# Reshaping a minibinder against a metal-sensitive repressor

The starting design was a 94-residue minibinder that laid three helices against a largely helical surface of its target, a metal-sensitive transcriptional repressor from Thermaceae.

Target sequence: MNTTDLGPEVVESILKRLRRIEGQVRGLQKMVQEGRPCDEVLTQMTATKKAMESAANVILKEFLVLCAAEVAEGNAAKPDEIATVLKKFV

Starting design: SRPQDALQELLRKVRKERKKAKKSGSKSKPKRASAIEKLFSALMTFLSVLDALDEADDDDDDDDDLQEELRRALRRVLVEMRYLQRVQEEAEAA

Binder helix 1 rested on target K61, A68 and A69. Helix 2 set F40, L43 and F46 against a nonpolar stretch that included target L60, L64, A68 and V71, while binder D51 formed a salt bridge with target K61. Helix 3 covered the target from P79 to V90.

Every structure and binding outcome here was computed, with nothing measured. As we go, residues are the binder's unless I assign them to the target.

## L47I and R71Q

Here's the takeaway for L47I with R71Q: predicted binding improved greatly. On helix 2, the β-branched isoleucine lay against target K61, as leucine had. On helix 3, glutamine removed a positive charge and still only grazed target V90. These contacts did not explain the gain. Both mutations were carried forward.

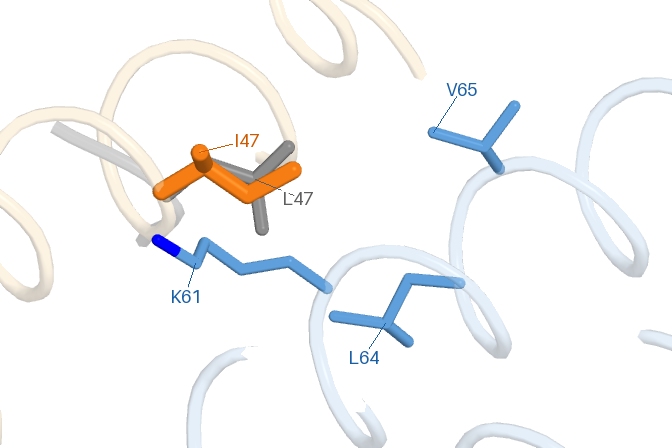
L47I beside target K61, L64 and V65, with the old side chain gray, the new one orange and target residues blue. Dashes in these pictures mark polar contacts in a single prediction; some don't hold up in repeat predictions, and the text doesn't count them.

## L7M, I36Q and F46Y

Predicted affinity following L7M, I36Q and F46Y fell far below that of the best design so far. M7 sat more snugly on target V65 and A68, and Q36 hydrogen-bonded to the backbone of target V71. However, both Y46 and L70 lost hold of target V90. Tyrosine's hydroxyl may have suited that nonpolar patch poorly, though it was never tested alone.

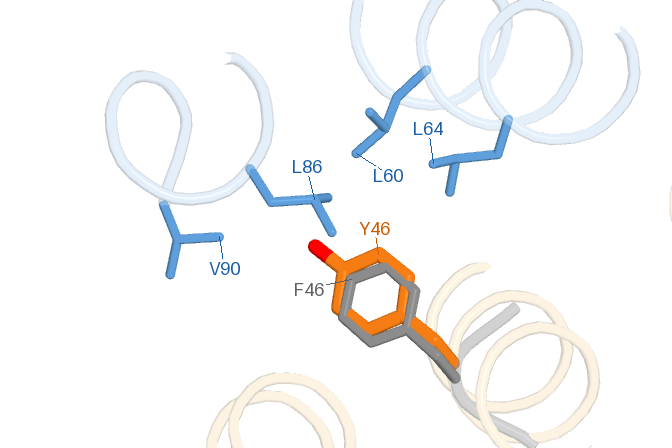
F46Y among target L60, L64, L86 and V90.

## F40R, F46I and L84H

For F40R, F46I and L84H, the computation gave much weaker binding. No reliable pose emerged, so we can only reason from the old contacts. F40 had covered target A68, V71 and A72, and F46 target L60, L64, L86 and V90. Trading these helix 2 rings for a charge and a smaller side chain probably undermined hydrophobic packing.

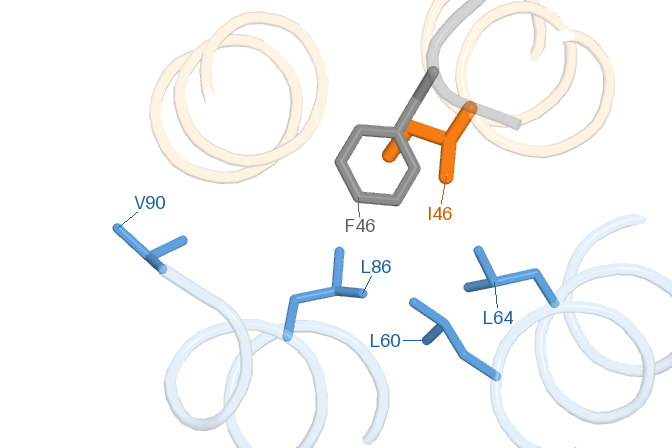
F46I with target L60, L64, L86 and V90.

## R32Y, I47D and A56D

The takeaway for R32Y, I47D and A56D: modelled binding deteriorated sharply. D47 gained a salt bridge with target K61, but the binder shifted. Position 32 moved its hydrogen bond from the backbone of target V71 to that of A72, and I36 and F40 came off target V71. The new charge pairing apparently could not repay the lost packing.

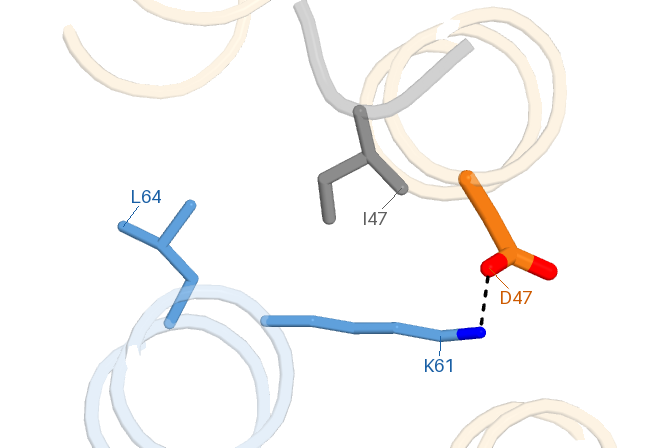
I47D beside target K61 and L64.

## D54E and R82I

Expected affinity decreased steeply following D54E and R82I. On helix 2, D54 had hydrogen-bonded to target N57, whereas the longer glutamate reached target S54. Position 82 had no lasting partner before or after. Side-chain length may therefore have mattered at 54, although this mutant did not separate the two changes.

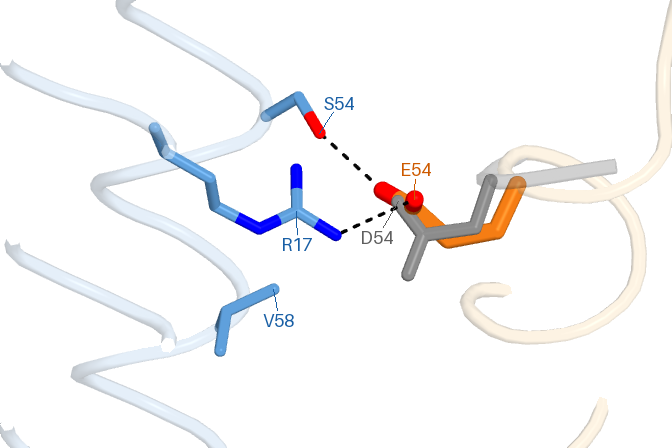
D54E with target R17, S54 and V58, the old binder overlaid on the new pose.

## R2H and L10I

Computed for R2H with L10I: weaker binding. Near the binder's amino terminus, histidine gave up arginine's salt bridge with target E62. On helix 1, isoleucine held target A69 but let go of A68, and F40 slipped off target V71 and A72. Any of these losses could have contributed.

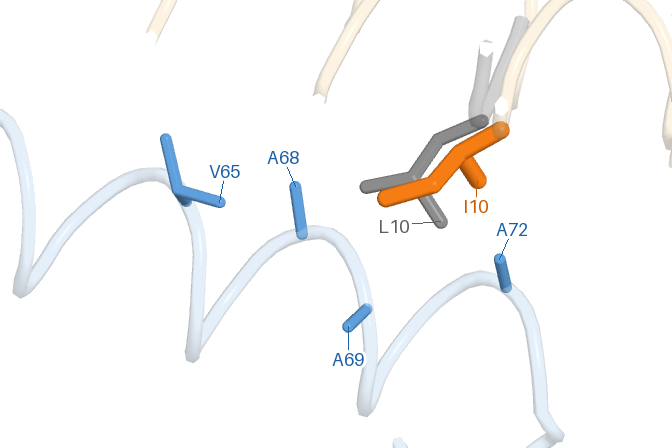
L10I near target V65, A68, A69 and A72.

## L7Y, F40I and L74E

With L7Y, F40I and L74E, the message was that predicted binding deteriorated badly. Y7 added hydrogen bonds to the target backbone at L64 and V65, but I40 only skimmed the surface that phenylalanine had covered. E74 also placed a negative charge against nonpolar target L86 and V90. Those changes plausibly outweighed the new bonds.

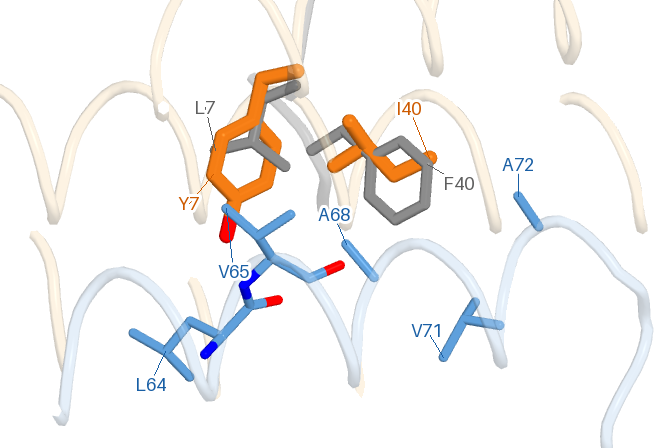
L7Y and F40I with target L64, V65, A68, V71 and A72.

## R2W and L84Y

Following R2W and L84Y, modelled affinity dropped far below that of the best design so far. Both rings found partners, W2 on target E62 and Y84 on target V71. Yet the salt bridge from position 2 disappeared, as it had with histidine, suggesting that a positive charge near target E62 was worth more than bulk.

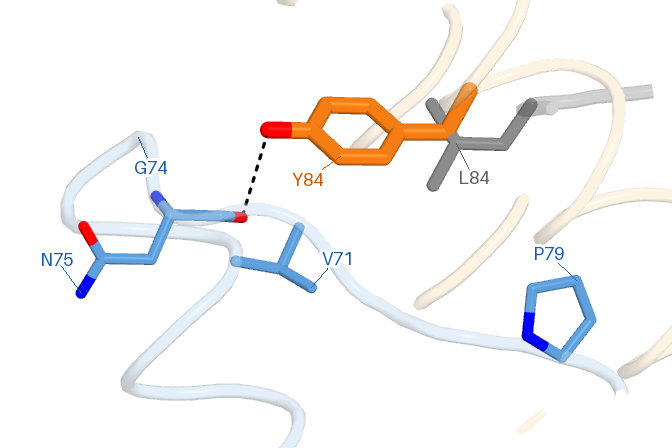
L84Y near target V71, G74, N75 and P79.

## L74K and L78K

Computed binding for L74K with L78K was essentially unaltered. On helix 3, K74 preserved the packing against target L86 and V90 and hydrogen-bonded to the backbone of that leucine. Lysine can do both because its amine tips a long hydrocarbon stem. K78, however, lost target A83 and K87, perhaps cancelling a gain. This mutant was set aside.

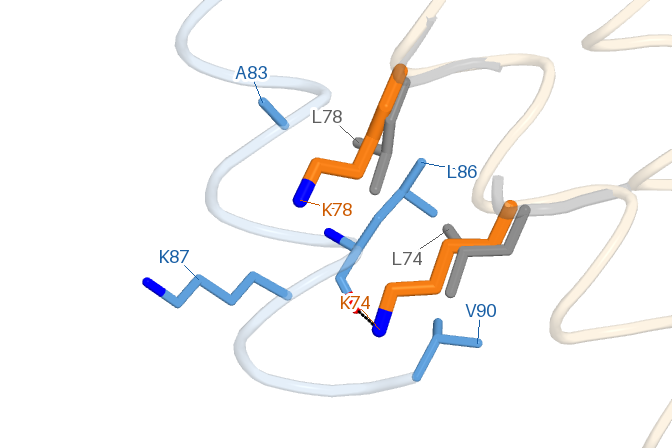
L74K and L78K with target A83, L86, K87 and V90.

## A6G, L50K and V77A

Here's the takeaway for A6G, L50K and V77A: predicted binding deteriorated severely. A6 had rested on target V65, L50 had brushed target N57, L60 and K61, and V77 had grazed target L86. The mutant had no trustworthy pose. Glycine may have loosened helix 1, or the new lysine may have repelled target K61.

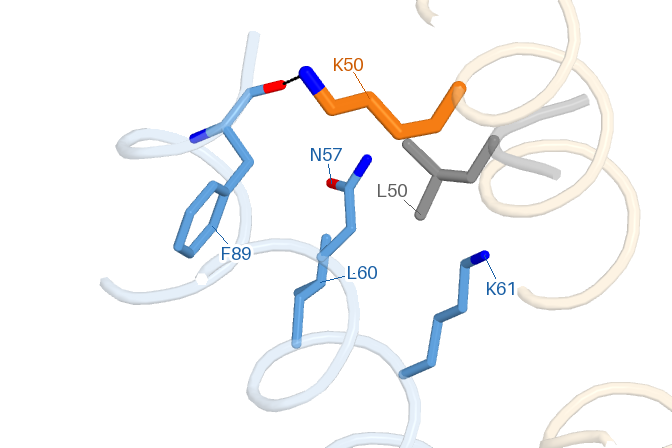
L50K near target N57, L60, K61 and F89.

## A6R, L74K and E89R

Predicted affinity increased following A6R, L74K and E89R. R6 stayed on target V65 and added a salt bridge with target E62. K74 again combined packing with a hydrogen bond to the backbone of target L86, Q71 bonded to the backbone of target V90, and R89 found no steady partner. The new salt bridge was a plausible contributor, though not isolated. All three mutations were kept.

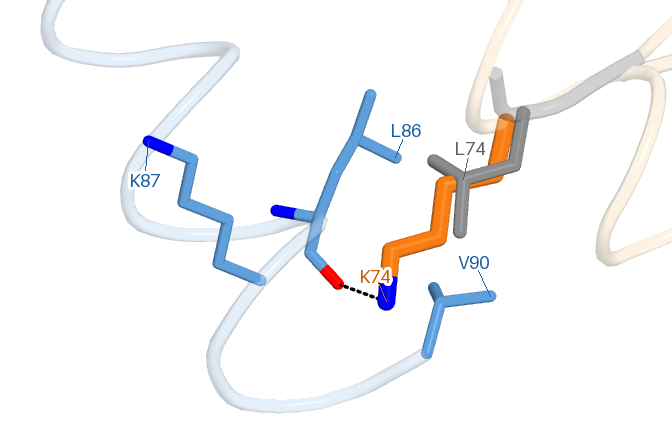
L74K beside target L86, K87 and V90.

## Q4L, M81I and Q85A

For Q4L, M81I and Q85A, the computation gave tighter binding. On helix 3, I81 retained methionine's contacts with target P79, I82 and A83, while A85 gave up target P79 and a hydrogen bond to target D80. Position 4 stayed off the interface.

Meanwhile, L43 reached target I82, I47 reached target L64, and D54 formed a salt bridge with target K61. Smaller side chains on helix 3 may have let helix 2 settle in. This became the best design so far.

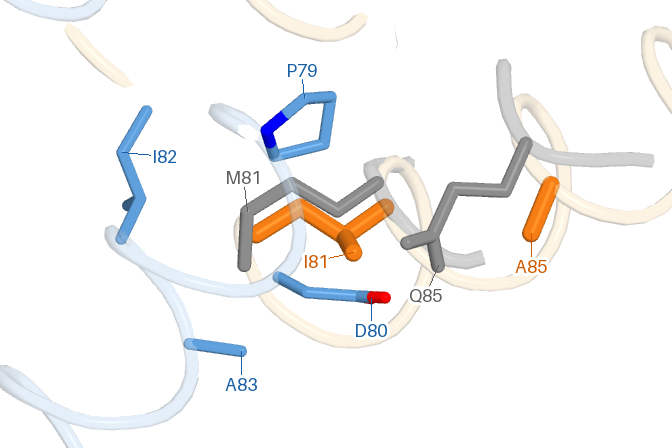
M81I and Q85A with target P79, D80, I82 and A83.

## D51W, D57W and I81D

The takeaway for D51W, D57W and I81D: expected binding deteriorated. In the loop, W57 engaged target K50, but W51 forfeited a salt bridge with target K61. D81 brought a charge against nonpolar target P79 and I82, and the recently gained packing of L43 and I47 vanished. The loop contact seemingly could not compensate.

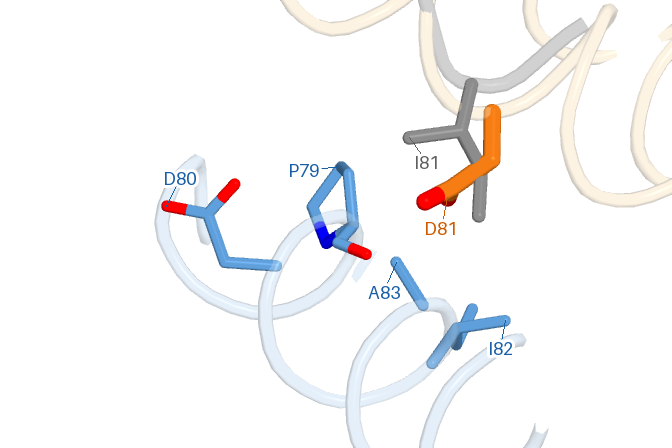
I81D beside target P79, D80, I82 and A83.

## K13M, E17Q and L84V

Modelled affinity was maintained following K13M, E17Q and L84V. On helix 1, position 13 remained out of contact and Q17 merely brushed target A72. The shorter V84 eased away from target P79. These positions looked peripheral, and the mutations were not kept.

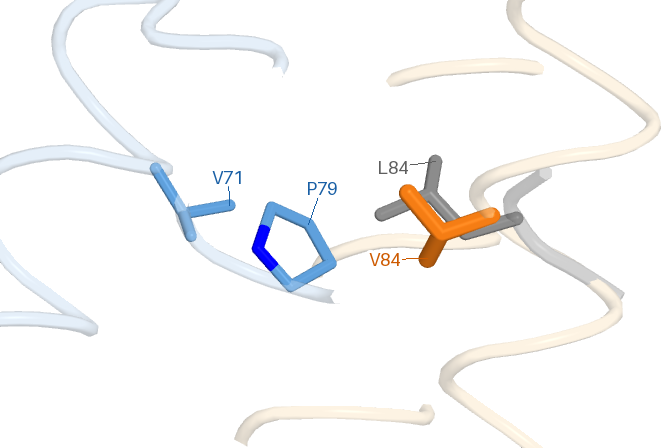
L84V near target V71 and P79.

## F46K, Q71H and K74F

Computed for F46K, Q71H and K74F: far weaker binding. K46 abandoned the hydrophobic patch, and H71 lost the hydrogen bond to the backbone of target V90. In a shifted pose, F74 took over much of the surface F46 had covered, but L43, L50 and D54 lost contacts. A ring supplied from helix 3 appeared to be a poor substitute.

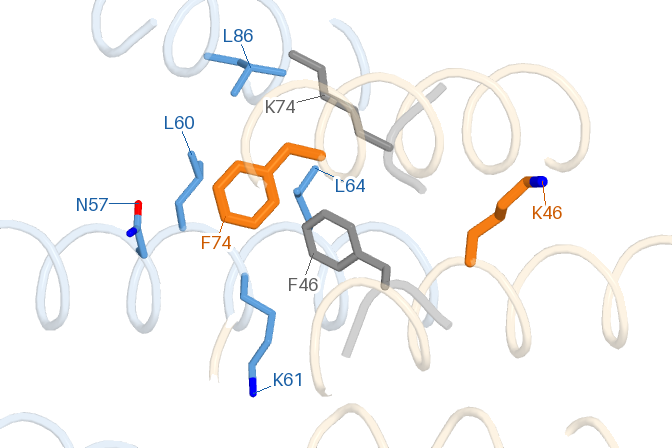
K74F and F46K with target N57, L60, K61, L64 and L86, the old binder overlaid on the new pose.

## F40H and L43D

With F40H and L43D, the message was a large deterioration in predicted binding. F40 had covered target A68, V71 and A72, and L43 target L64 and I82. The mutant could not be placed with confidence, possibly because burying polar groups, especially aspartate, costs hydration that a nonpolar surface cannot replace.

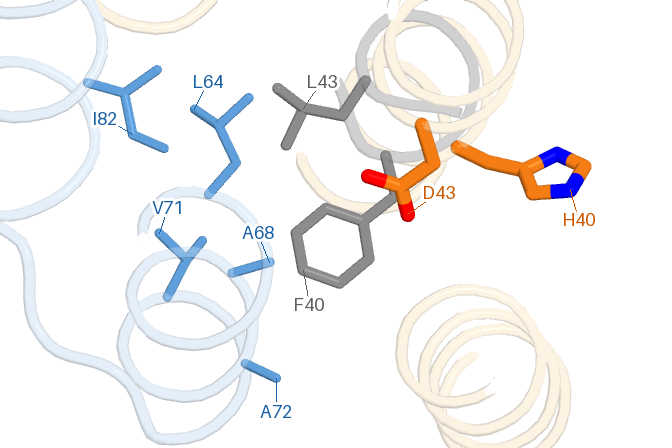
F40H and L43D with target L64, A68, V71, A72 and I82, the mutant overlaid on the earlier design's pose.

## K13L, E17V and L78M

Following K13L, E17V and L78M, expected affinity stayed level with the best design so far. Neither helix 1 position engaged the target. Methionine kept leucine's contacts with target A83 and K87 and added target L86, without evident benefit. Nothing was carried forward.

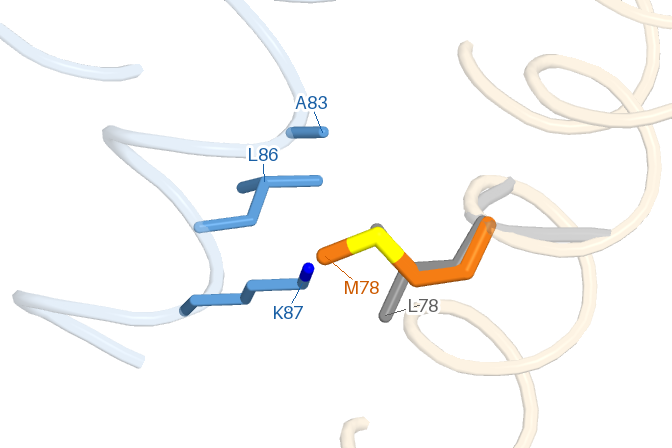
L78M beside target A83, L86 and K87.

## K13R, R75Q and Q88F

For K13R, R75Q and Q88F, computed binding was about the same. Positions 13 and 75 had no steady partners either way. F88, late in helix 3, settled on target A76, but covering that small loop residue seemed to add little. These mutations were left behind.

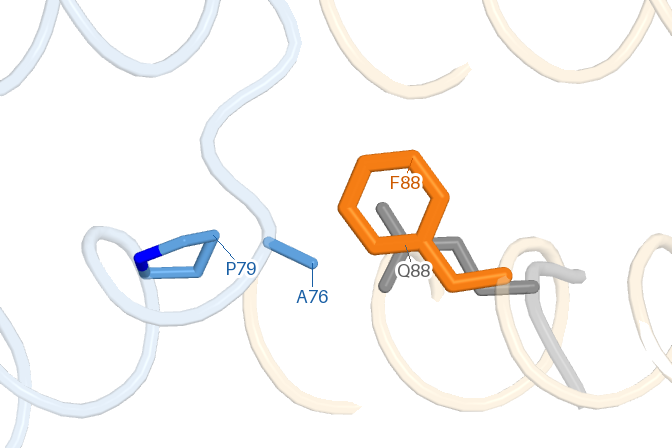
Q88F near target A76 and P79.

## What the predictions favored

The best design overall carried Q4L, A6R, L47I, R71Q, L74K, M81I, Q85A and E89R. Its interface was confidently modelled, and its predicted binding was far better than at the start.

Final design: SRPLDRLQELLRKVRKERKKAKKSGSKSKPKRASAIEKLFSALMTFISVLDALDEADDDDDDDDDLQEELQRAKRRVLVEIRYLARVQREAEAA

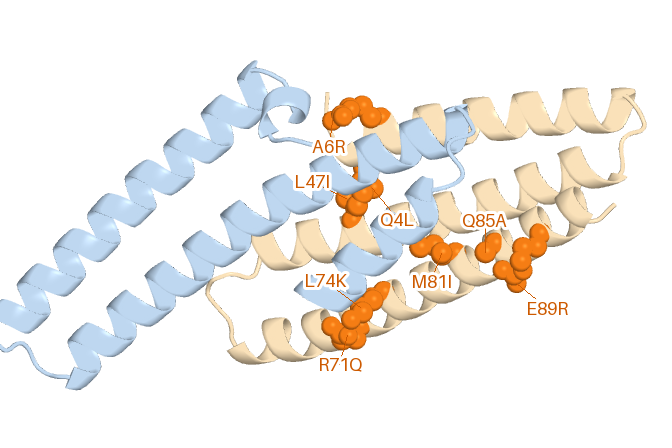
The final complex, with the target pale blue, the binder pale orange and side chains that differ from the start as orange spheres.

So what did this target want? The predictions favored a hydrophobic face on helix 2, with phenylalanines at 40 and 46 and aliphatic side chains at 43, 47 and 50. Around it, they favored aspartates at 51 and 54 facing target K61, arginines at 2 and 6 near target E62, and leucine at 10. On helix 3, they favored glutamine at 71 and nonpolar residues at 78 and 81, with room for lysine at 74.

Because mutations came in groups, these individual preferences remained inferences. Still, the predictions argued against replacing either phenylalanine, putting acids on the nonpolar face, or trading salt bridges for bulky rings.